A two-helix minibinder on the loops of dTDP-4-dehydrorhamnose 3,5-epimerase

An aspartate near the end of the target chain is the busiest residue in this interface: four side chains of the starting binder converge on it. The target is dTDP-4-dehydrorhamnose 3,5-epimerase, an enzyme of bacterial dTDP-L-rhamnose synthesis, and the binder is a 65-residue helical minibinder. All structures and outcomes here are computed; none has been tested at the bench.

Target sequence: MTVRPLPELPDVLQLRRRVFADDRGWFRELWRANEAAALGLPDAFVQDNVSFSRRGVLRGLHYQHPYGQGKLVTALVGRIYDVAVDLRRGSPTFGRWVGVELDAAEGTMLYLPPGFAHGFLALTDPAVVLYKCTDYYRPEADRTVAWNDPQLAIAWPLEGPPLLSPKDATAPCLGQLPPEALPDDDTAG
Starting binder: SRERQLKIQIKAAEWSAKKGNFKKAEIKARRYLIYLKEEGMEKEAIKKMEKLLKKYSKLDKEANQ

The predicted pose of the binder on its target:
């Protein structure tokens, strides 16, 4: 497993797993905890989530505050455009974003520390996404920022209008959020 | 640009150090140093990150004494 900082958003990490492929399909390790500490990754993930999405579904931008979640994101089937946004007040990269294509067959994964909002666009039908969380889902702390916030200006590779949940379609822009809705520390692990 | 990316990486490590987390600052400097060497980047950027890595490694050791 290799771990690299994204050049434009250093606290977001790209992971690559070796993929063993032949004409029957492919195999890869998903997670191996004994490498985590040396690479500065979390030592434990406590909740794993799986989603199924049709092509053109956009989910996000989601975060949890308080009780922020680090998320290790990968595609199990198909391909997604995965997005991270730094919401940590006082961060040198506050309000910056990155987007990375994650392909199930390429063994690429993205780690978002606590304090980042997460979203993705499904590029294939189906797109099956797994993400491992460093803390449990807490519905009272679940929050959303507008996917199309003009200040963020995320360059989603859309082919037409995205398919959104009502919550994602009506989320506030970043500038509309009160200060208490935003994380303000570097506790990512 | 490469200069902007270097500044961002330094600021991210510095932000951790200002919060007293010297281990995290060291890890951030080490990650980017590895990236620079793998990409064959400018020797000046590599030297700068090597200095920061040594700085934060020393501060981490001192904080744990």
């Amino acid at each position: 497993m290799t771990v690299r900082p994204l050049p434009e958003l250093p606290d977001v990490l790209q992971l690559r797993r070796r993929v063993f492929a032949d004409d029957r399909g492919w195999f890869r390790e998903l997670w191996r905890a004994n490498e985590a500490a040396a690479l500065g990754l979390p030592d434990a993930f406590v909740q794993d989530n799986v989603s199924f999405s049709r092509r053109g579904v956009l989910r996000g931008l989601h975060y949890q505050h308080p009780y922020g979640q680090g998320k290790l994101v990968t595609a199990l089937v198909g391909r997604i455009y995965d997005v991270a946004v730094d919401l940590r007040r006082g961060s040198p990269t506050f309000g910056r974003w990155v987007g990375v294509e994650l392909d199930a067959a390429e063994g690429t994964m993205l780690y978002l520390p606590p304090g980042f909002a997460h979203g993705f666009l499904a590029l294939t039908d189906p797109a099956v996404v797994l993400y491992k969380c460093t803390d449990y889902y807490r519905p009272e702390a679940d929050r959303t920022v507008a996917w199309n916030d003009p200040q963020l200006a995320i360059a989603w590779p859309l082919e037409g209008p995205p398919l959104l949940s009502p919550k994602d379609a009506t989320a506030p822009c970043l500038g509309q959020l009160p200060p208490e809705a935003l994380p303000d520390d570097d506790t990512a692990g | 640009s490469r200069e902007r990316q270097l500044k961002i990486q330094i600021k991210a490590a510095e932000w951790s150090a200002k919060k007293g987390n010297f281990k995290k600052a060291e890890i951030k400097a080490r990650r980017y140093l590895i990236y620079l060497k793998e990409e064959g980047m400018e020797k000046e950027a590599i030297k700068k990150m090597e200095k920061l890595l040594k700085k934060y490694s020393k501060l981490d050791k001192e904080a744990n004494q």

The aspartate is target D186. In the starting model, binder W15, S16, K24 and K28 all reach it. W15 also lies across the target loop R88 to P92 and hydrogen-bonds to the backbone of G90. The rest of helix 1 follows the proline-rich target segment P5 to D11. On helix 2, R31 reaches P5, L13 and G40, while Y35 and E39 meet target R4. The starting design is the first running best.

1. The first mutant carries Q9G, W15R and K28Q. Q9 hydrogen-bonds to the backbone of target L6 and P7 and lies on P10; W15 covers the R88 to P92 loop; K28 forms salt bridges with D11 and D186. The sequence containing Q9G, W15R and K28Q is predicted to bind the target far more loosely, and the starting design remains the running best. The model gives no dependable pose, so new contacts cannot be read. One plausible factor is W15R, which trades a broad aromatic surface for a positive charge near target R88 and R89.

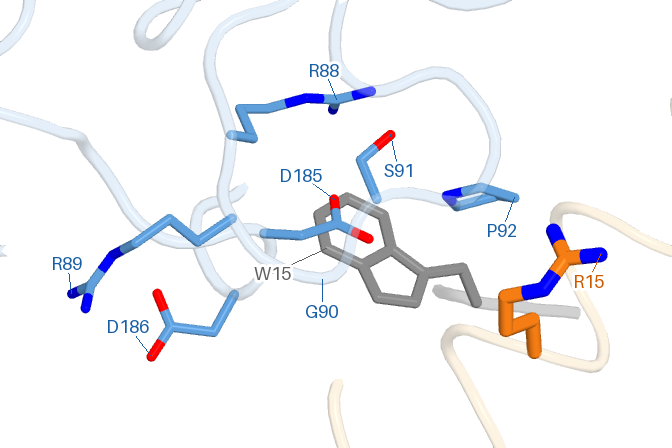
Close-up of W15R near target residues R88, G90, S91, P92 and D186, with the old side chain gray, the new one orange and the target blue. These views use one predicted model apiece and draw its polar contacts as dashes; a bond that most other predictions lack is treated as absent in the text.

2. The next mutant combines S1W, R4A and E38R. Binder S1 only grazes target E8, binder R4 forms a salt bridge with E8, and E38 lies at the edge of target R4. When introduced into this binder, S1W, R4A and E38R are predicted to impair binding severely; the running best is unchanged. W1 and A4 make no lasting contact, R38 settles against T2, and Q5 and Q9 lose hydrogen bonds to E8 and the P7 backbone. Placing a positive charge near target R4 probably does not help, though the three mutations cannot be separated.

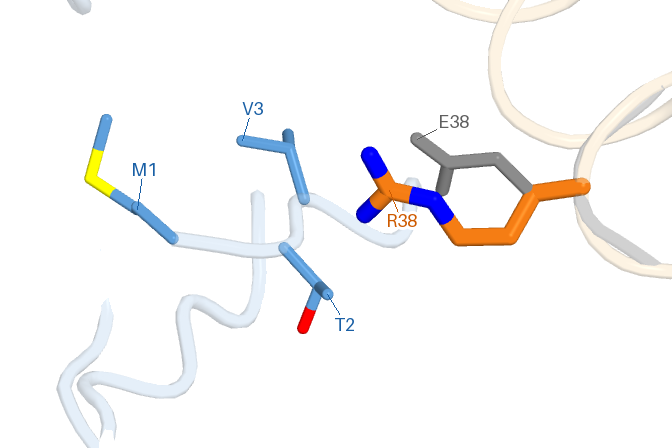
Close-up of E38R near target residues M1, T2 and V3, with the old binder laid onto the new pose.

3. Here the mutations are A12S, E38Y and E39A. A12 rests on target P10, E38 skims R4, and E39 forms a salt bridge with R4. Predicted effect on affinity, A12S with E38Y and E39A: detrimental, and plainly so. The running best stands. S12 gains a hydrogen bond to D11, and Y32 now reaches P10 and D11, but neither Y38 nor A39 holds the target. The likely cost is the loss of negative charge opposite target R4.

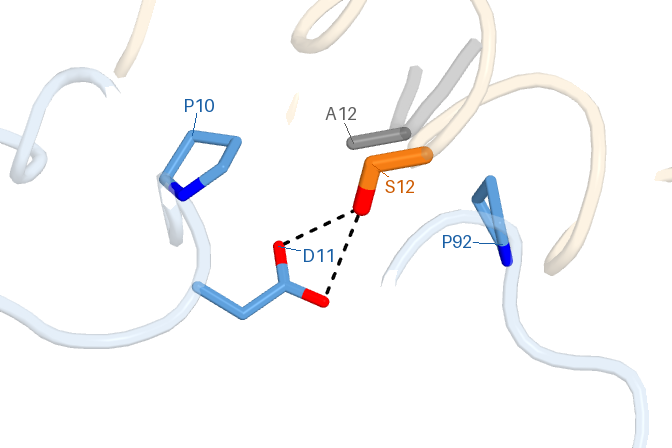
Close-up of A12S near target residues P10, D11 and P92.

4. This mutant carries Q5N, K28S and R31Q. Q5 lies on target P7 and hydrogen-bonds to E8; K28 pairs with D11 and D186; R31 lies on P5, L13 and G40 and hydrogen-bonds to the backbone of L39 and G40. With Q5N, K28S and R31Q introduced, the modelled affinity of the binder for the target falls steeply, and the running best is kept. N5 still meets P7, S28 scarcely reaches P5, and Q31 keeps only P5. The shorter or uncharged replacements probably cannot span the same contacts, but the blame cannot be divided.

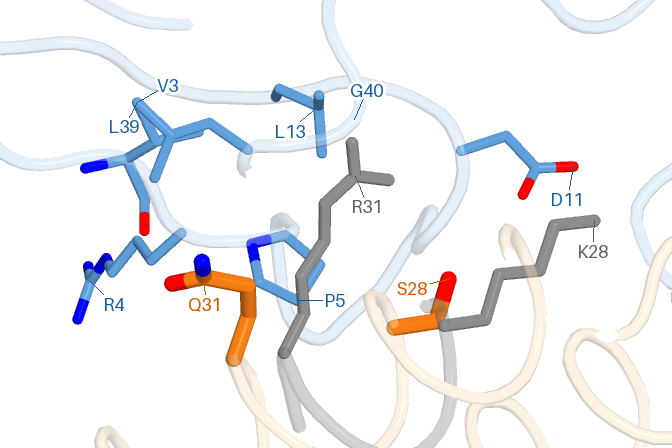
Close-up of R31Q and K28S near target residues P5, D11, L13, L39 and G40.

5. R4L, K19W and R31V come together. Binder R4 pairs with target E8 but also sits close to the like-charged R96; K19 hydrogen-bonds to the backbone of D184; R31 has the contacts described above. The R4L, K19W and R31V form of the binder is predicted to grip the target much less tightly, so the running best does not change. No trustworthy pose emerges. All three mutations remove a positive charge, which may matter beside acidic residues such as E8.

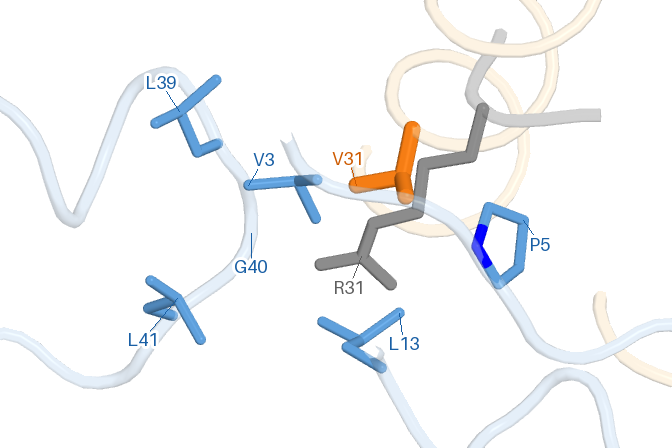
Close-up of R31V near target residues P5, L13, L39 and G40.

6. The mutations are Q9Y, W15L and I27V. Q9 serves the L6 and P7 backbone and P10, W15 covers the R88 to P92 loop, and I27 lies against target G40. Against the running best, Q9Y, W15L and I27V likely lose on binding, by a wide computed margin, and the earlier design is retained. The binder's placement is again unreliable. Leucine is hydrophobic but lacks tryptophan's broad aromatic face, a possible reason that leaves the roles of Y9 and V27 open.

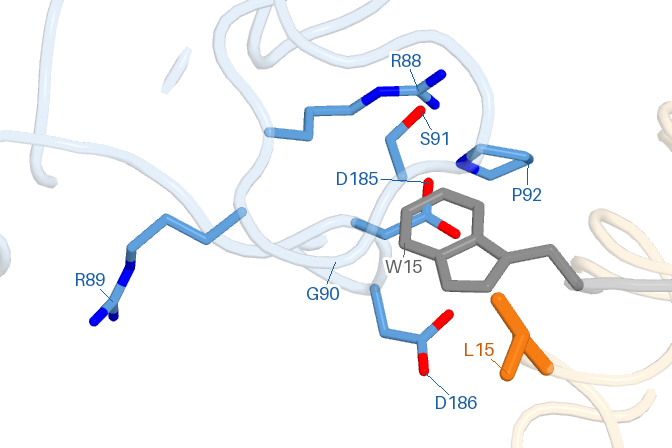
Close-up of W15L near target residues R88, G90, S91, P92 and D186.

7. A single mutation, I8R, is tried. I8 lies on target E8 and P10. The sequence containing I8R is predicted to bind the target more tightly, and it becomes the running best. The contacts explain this poorly: R8 merely sits near the like-charged target R96, and binder R4 and Q5 both let go of E8. Elsewhere R31 gains a salt bridge with D11 and Y35 reaches P5. That new charge pair may contribute.

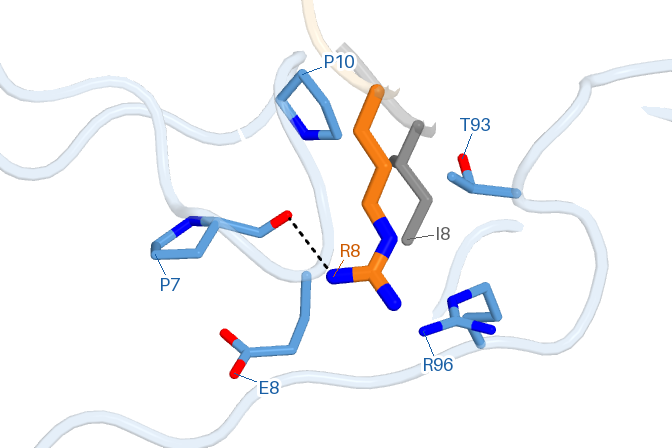
Close-up of I8R near target residues P7, E8, P10, T93 and R96.

8. Onto the I8R binder go Q5F, W15I and R30L. Q5 now touches only target P7, W15 keeps its place over the R88 to P92 loop, and R30 just brushes A38. When introduced into this binder, Q5F, W15I and R30L are predicted to impair binding heavily, and the I8R design stays the running best. The model cannot settle on a pose. Isoleucine, like leucine, offers no aromatic surface at position 15, which may be part of the cause.

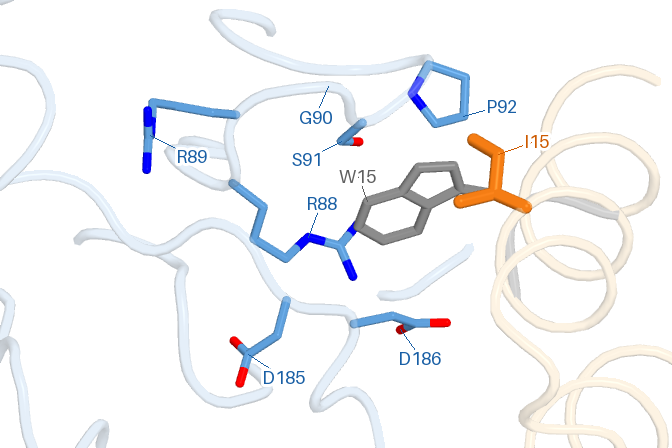
Close-up of W15I near target residues R88, G90, S91, P92 and D186, with the variant laid onto the earlier design's pose.

9. Q5E, W15Y and Y35S are introduced. Q5 lies on target P7, W15 on the R88 to P92 loop, and Y35 on R4 and P5. Predicted effect on affinity, Q5E with W15Y and Y35S: strongly detrimental. The I8R design is carried on. No reliable contacts can be listed. Tyrosine is aromatic but smaller than tryptophan, and serine removes the ring at position 35, so lost aromatic surface is a reasonable suspicion. Q5E cannot be judged from this mixture.

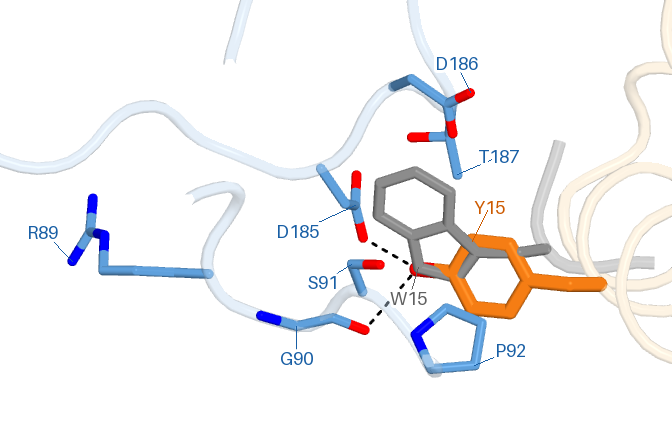
Close-up of W15Y near target residues G90, S91, P92, D185 and D186.

10. Y32L stands alone. Y32, on helix 2, lies against target P5. With Y32L introduced, the predicted affinity of the binder for the target drops sharply, and I8R remains the running best. No firm pose survives from which to read the leucine's contacts. Since leucine is also hydrophobic, greasiness alone appears insufficient here; the aromatic ring, the hydroxyl or both probably matter.

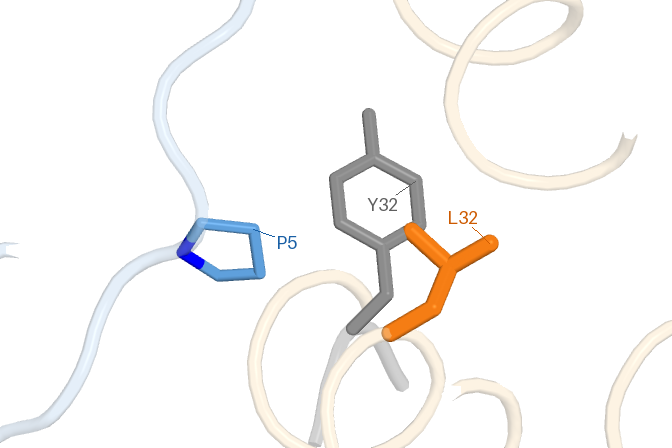
Close-up of Y32L near target residue P5.

11. This mutant has Q5R, A12K and K19E. Q5 meets target P7, A12 meets P10, and K19 hydrogen-bonds to the backbone of D184. The Q5R, A12K and K19E form of the binder is predicted to grip the target far less tightly; the running best is untouched. The interface is not modelled dependably. K19E sets a negative charge beside the acidic run D184 to D186, a likely source of repulsion, although the other two mutations may share the damage.

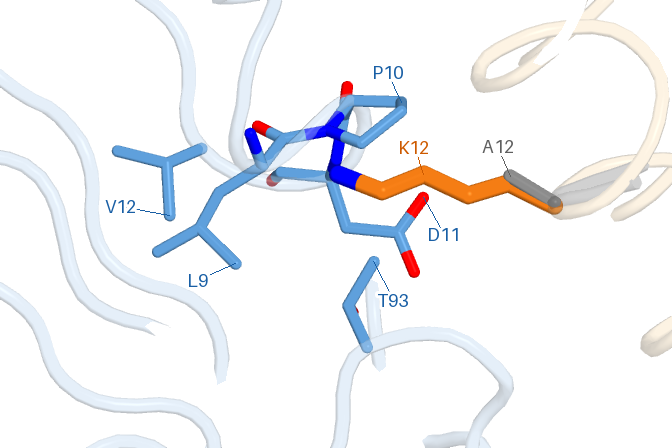
Close-up of A12K near target residues P10, D11 and T93, with the variant laid onto the earlier design's pose.

12. Only S16D is changed. S16 hydrogen-bonds to target D186. Against the running best, S16D likely loses on binding, and the computed loss is large, so I8R is kept. D16 comes close to target D11, like charge against like, while W15 and K24 lose their contacts with D186. Because the mutation is alone, the loss belongs to it, and charge repulsion is the simplest inference.

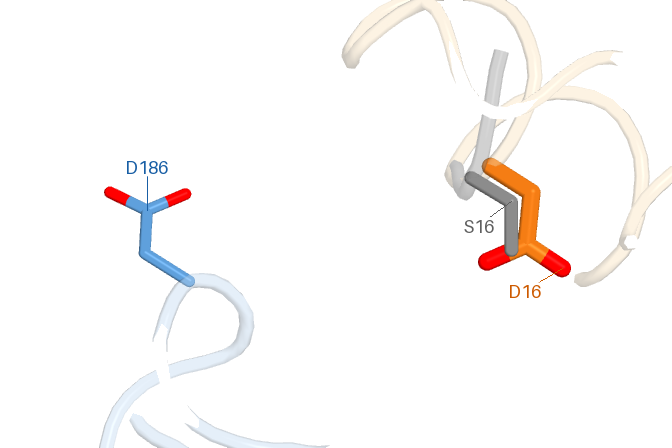
Close-up of S16D near target residue D186.

13. R31F is also a single mutation. R31 lies on target P5, L13 and L39, hydrogen-bonds to the P10 backbone and forms a salt bridge with D11. The sequence containing R31F is predicted to bind the target more loosely, a plain rather than large loss, and I8R is still the running best. F31 covers V3, R4, P5 and L13, so hydrophobic contact is not lacking. What phenylalanine cannot replace is the arginine's charge and hydrogen bonding, the probable reason.

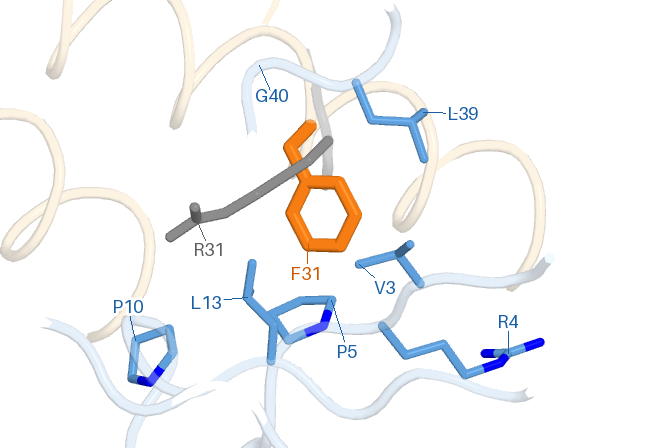
Close-up of R31F near target residues V3, R4, P5, L13 and L39.

14. Q5E, K11A and K24M enter together. Q5 lies on target P7, K11 hardly meets P92, and K24 forms a salt bridge with D186 while also touching T187 and A188. When introduced into this binder, Q5E, K11A and K24M are predicted to improve binding, and this mutant becomes the running best. E5 keeps P7 and adds a salt bridge with target R4; A11 still only skirts P92; M24 holds nothing steadily. The new charge pair may outweigh the lost one, but no variant isolates it.

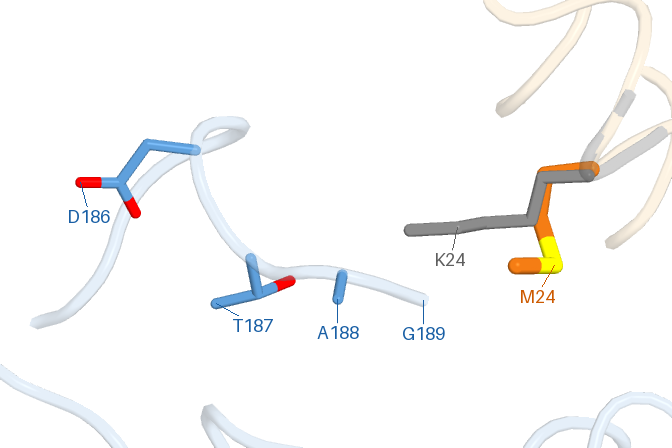
Close-up of K24M near target residues D186, T187, A188 and G189.

15. The new running best receives Q9W, A11F and Y35D. Q9 hydrogen-bonds to the backbone of target P5 and lies on P10, A11 scarcely meets P92, and Y35 hydrogen-bonds to R4 while lying on R4 and P5. Predicted effect on affinity, Q9W with A11F and Y35D: severely detrimental, leaving the running best in place. W9 covers P5, P7 and P10, and F11 covers S91, P92 and D185, yet the binder shifts: D35 loses the target, E5 loses R4 and P7, and W15 loses its hydrogen bond to G90. Added bulk on helix 1 may force this shift.

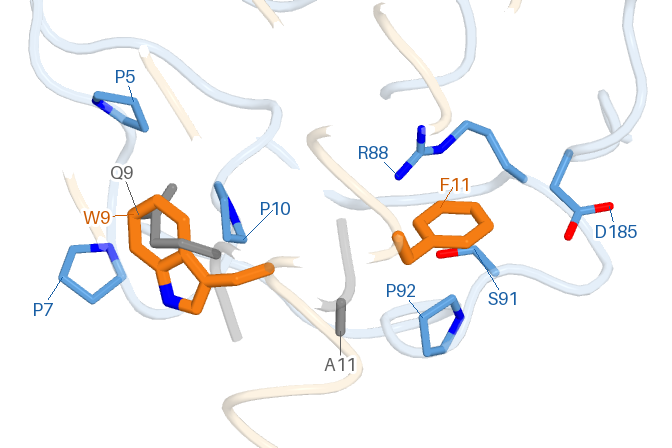
Close-up of Q9W and A11F near target residues P5, P7, P10, S91 and P92.

16. Q9F, I10F and M41Y are made on the same running best. Q9 has the contacts just described; I10 and M41 have no steady ones. With Q9F, I10F and M41Y introduced, the predicted affinity of the binder for the target rises, and this mutant becomes the running best. F9 spreads over target P5, P7 and P10, while F10 and Y41 still touch nothing steadily. The salt bridges from E5 to R4 and from R31 to D11 disappear. Aromatic contact with the prolines may compensate, though the gain belongs to the three mutations jointly.

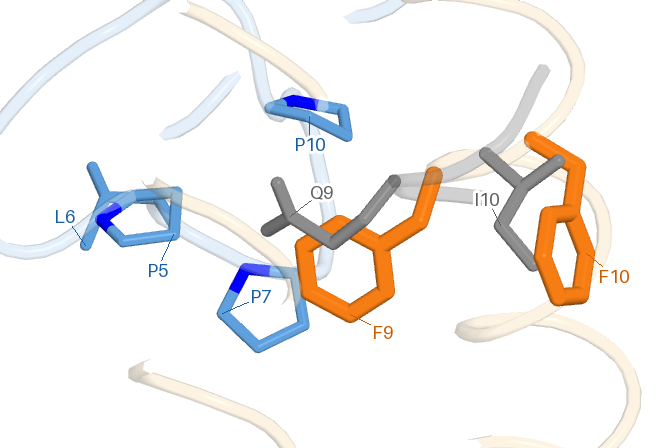
Close-up of Q9F and I10F near target residues P5, L6, P7 and P10.

This mutant is the overall best, with a predicted interface far better than that of the starting design. It carries Q5E, I8R, Q9F, I10F, K11A, K24M and M41Y.

Final binder: SRERELKRFFAAAEWSAKKGNFKMAEIKARRYLIYLKEEGYEKEAIKKMEKLLKKYSKLDKEANQ

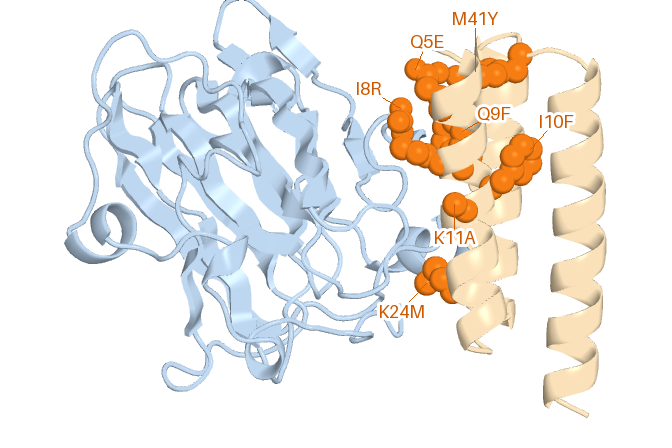
The whole final complex, with the target pale blue, the binder pale orange and the side chains that differ from the start shown as orange spheres.

What this target wants from a binder, as far as the predictions favor anything, is aromatic surface for its prolines and loops, with charge placed to match its own. At position 15, tryptophan covers R88, G90, S91 and P92; arginine, leucine, isoleucine and tyrosine all appear in failing mutants, though never alone. Y32 is better supported, since Y32L fails by itself; in the final model it meets P5, P10 and D11. Y35 should probably stay aromatic, as serine and aspartate there appear only in losing combinations. Position 9 favors phenylalanine over the prolines, with doubt: tyrosine and tryptophan fail there in other company.

Charge needs equal care. R31 is favored for its reach to P5, L13 and the backbone of L39 and G40, and R31F alone is worse. K28 suits D11, and E38 and E39 suit target R4, though their replacements were tested only in groups. Arginine at position 8 is favored on its own evidence, despite the nearby R96. Acidic side chains facing D11 or the D184 to D186 run are best avoided: S16D fails alone, and K19E fails in a group. The gain with K24M suggests that not every salt bridge to D186 is essential, but its separate effect remains unknown.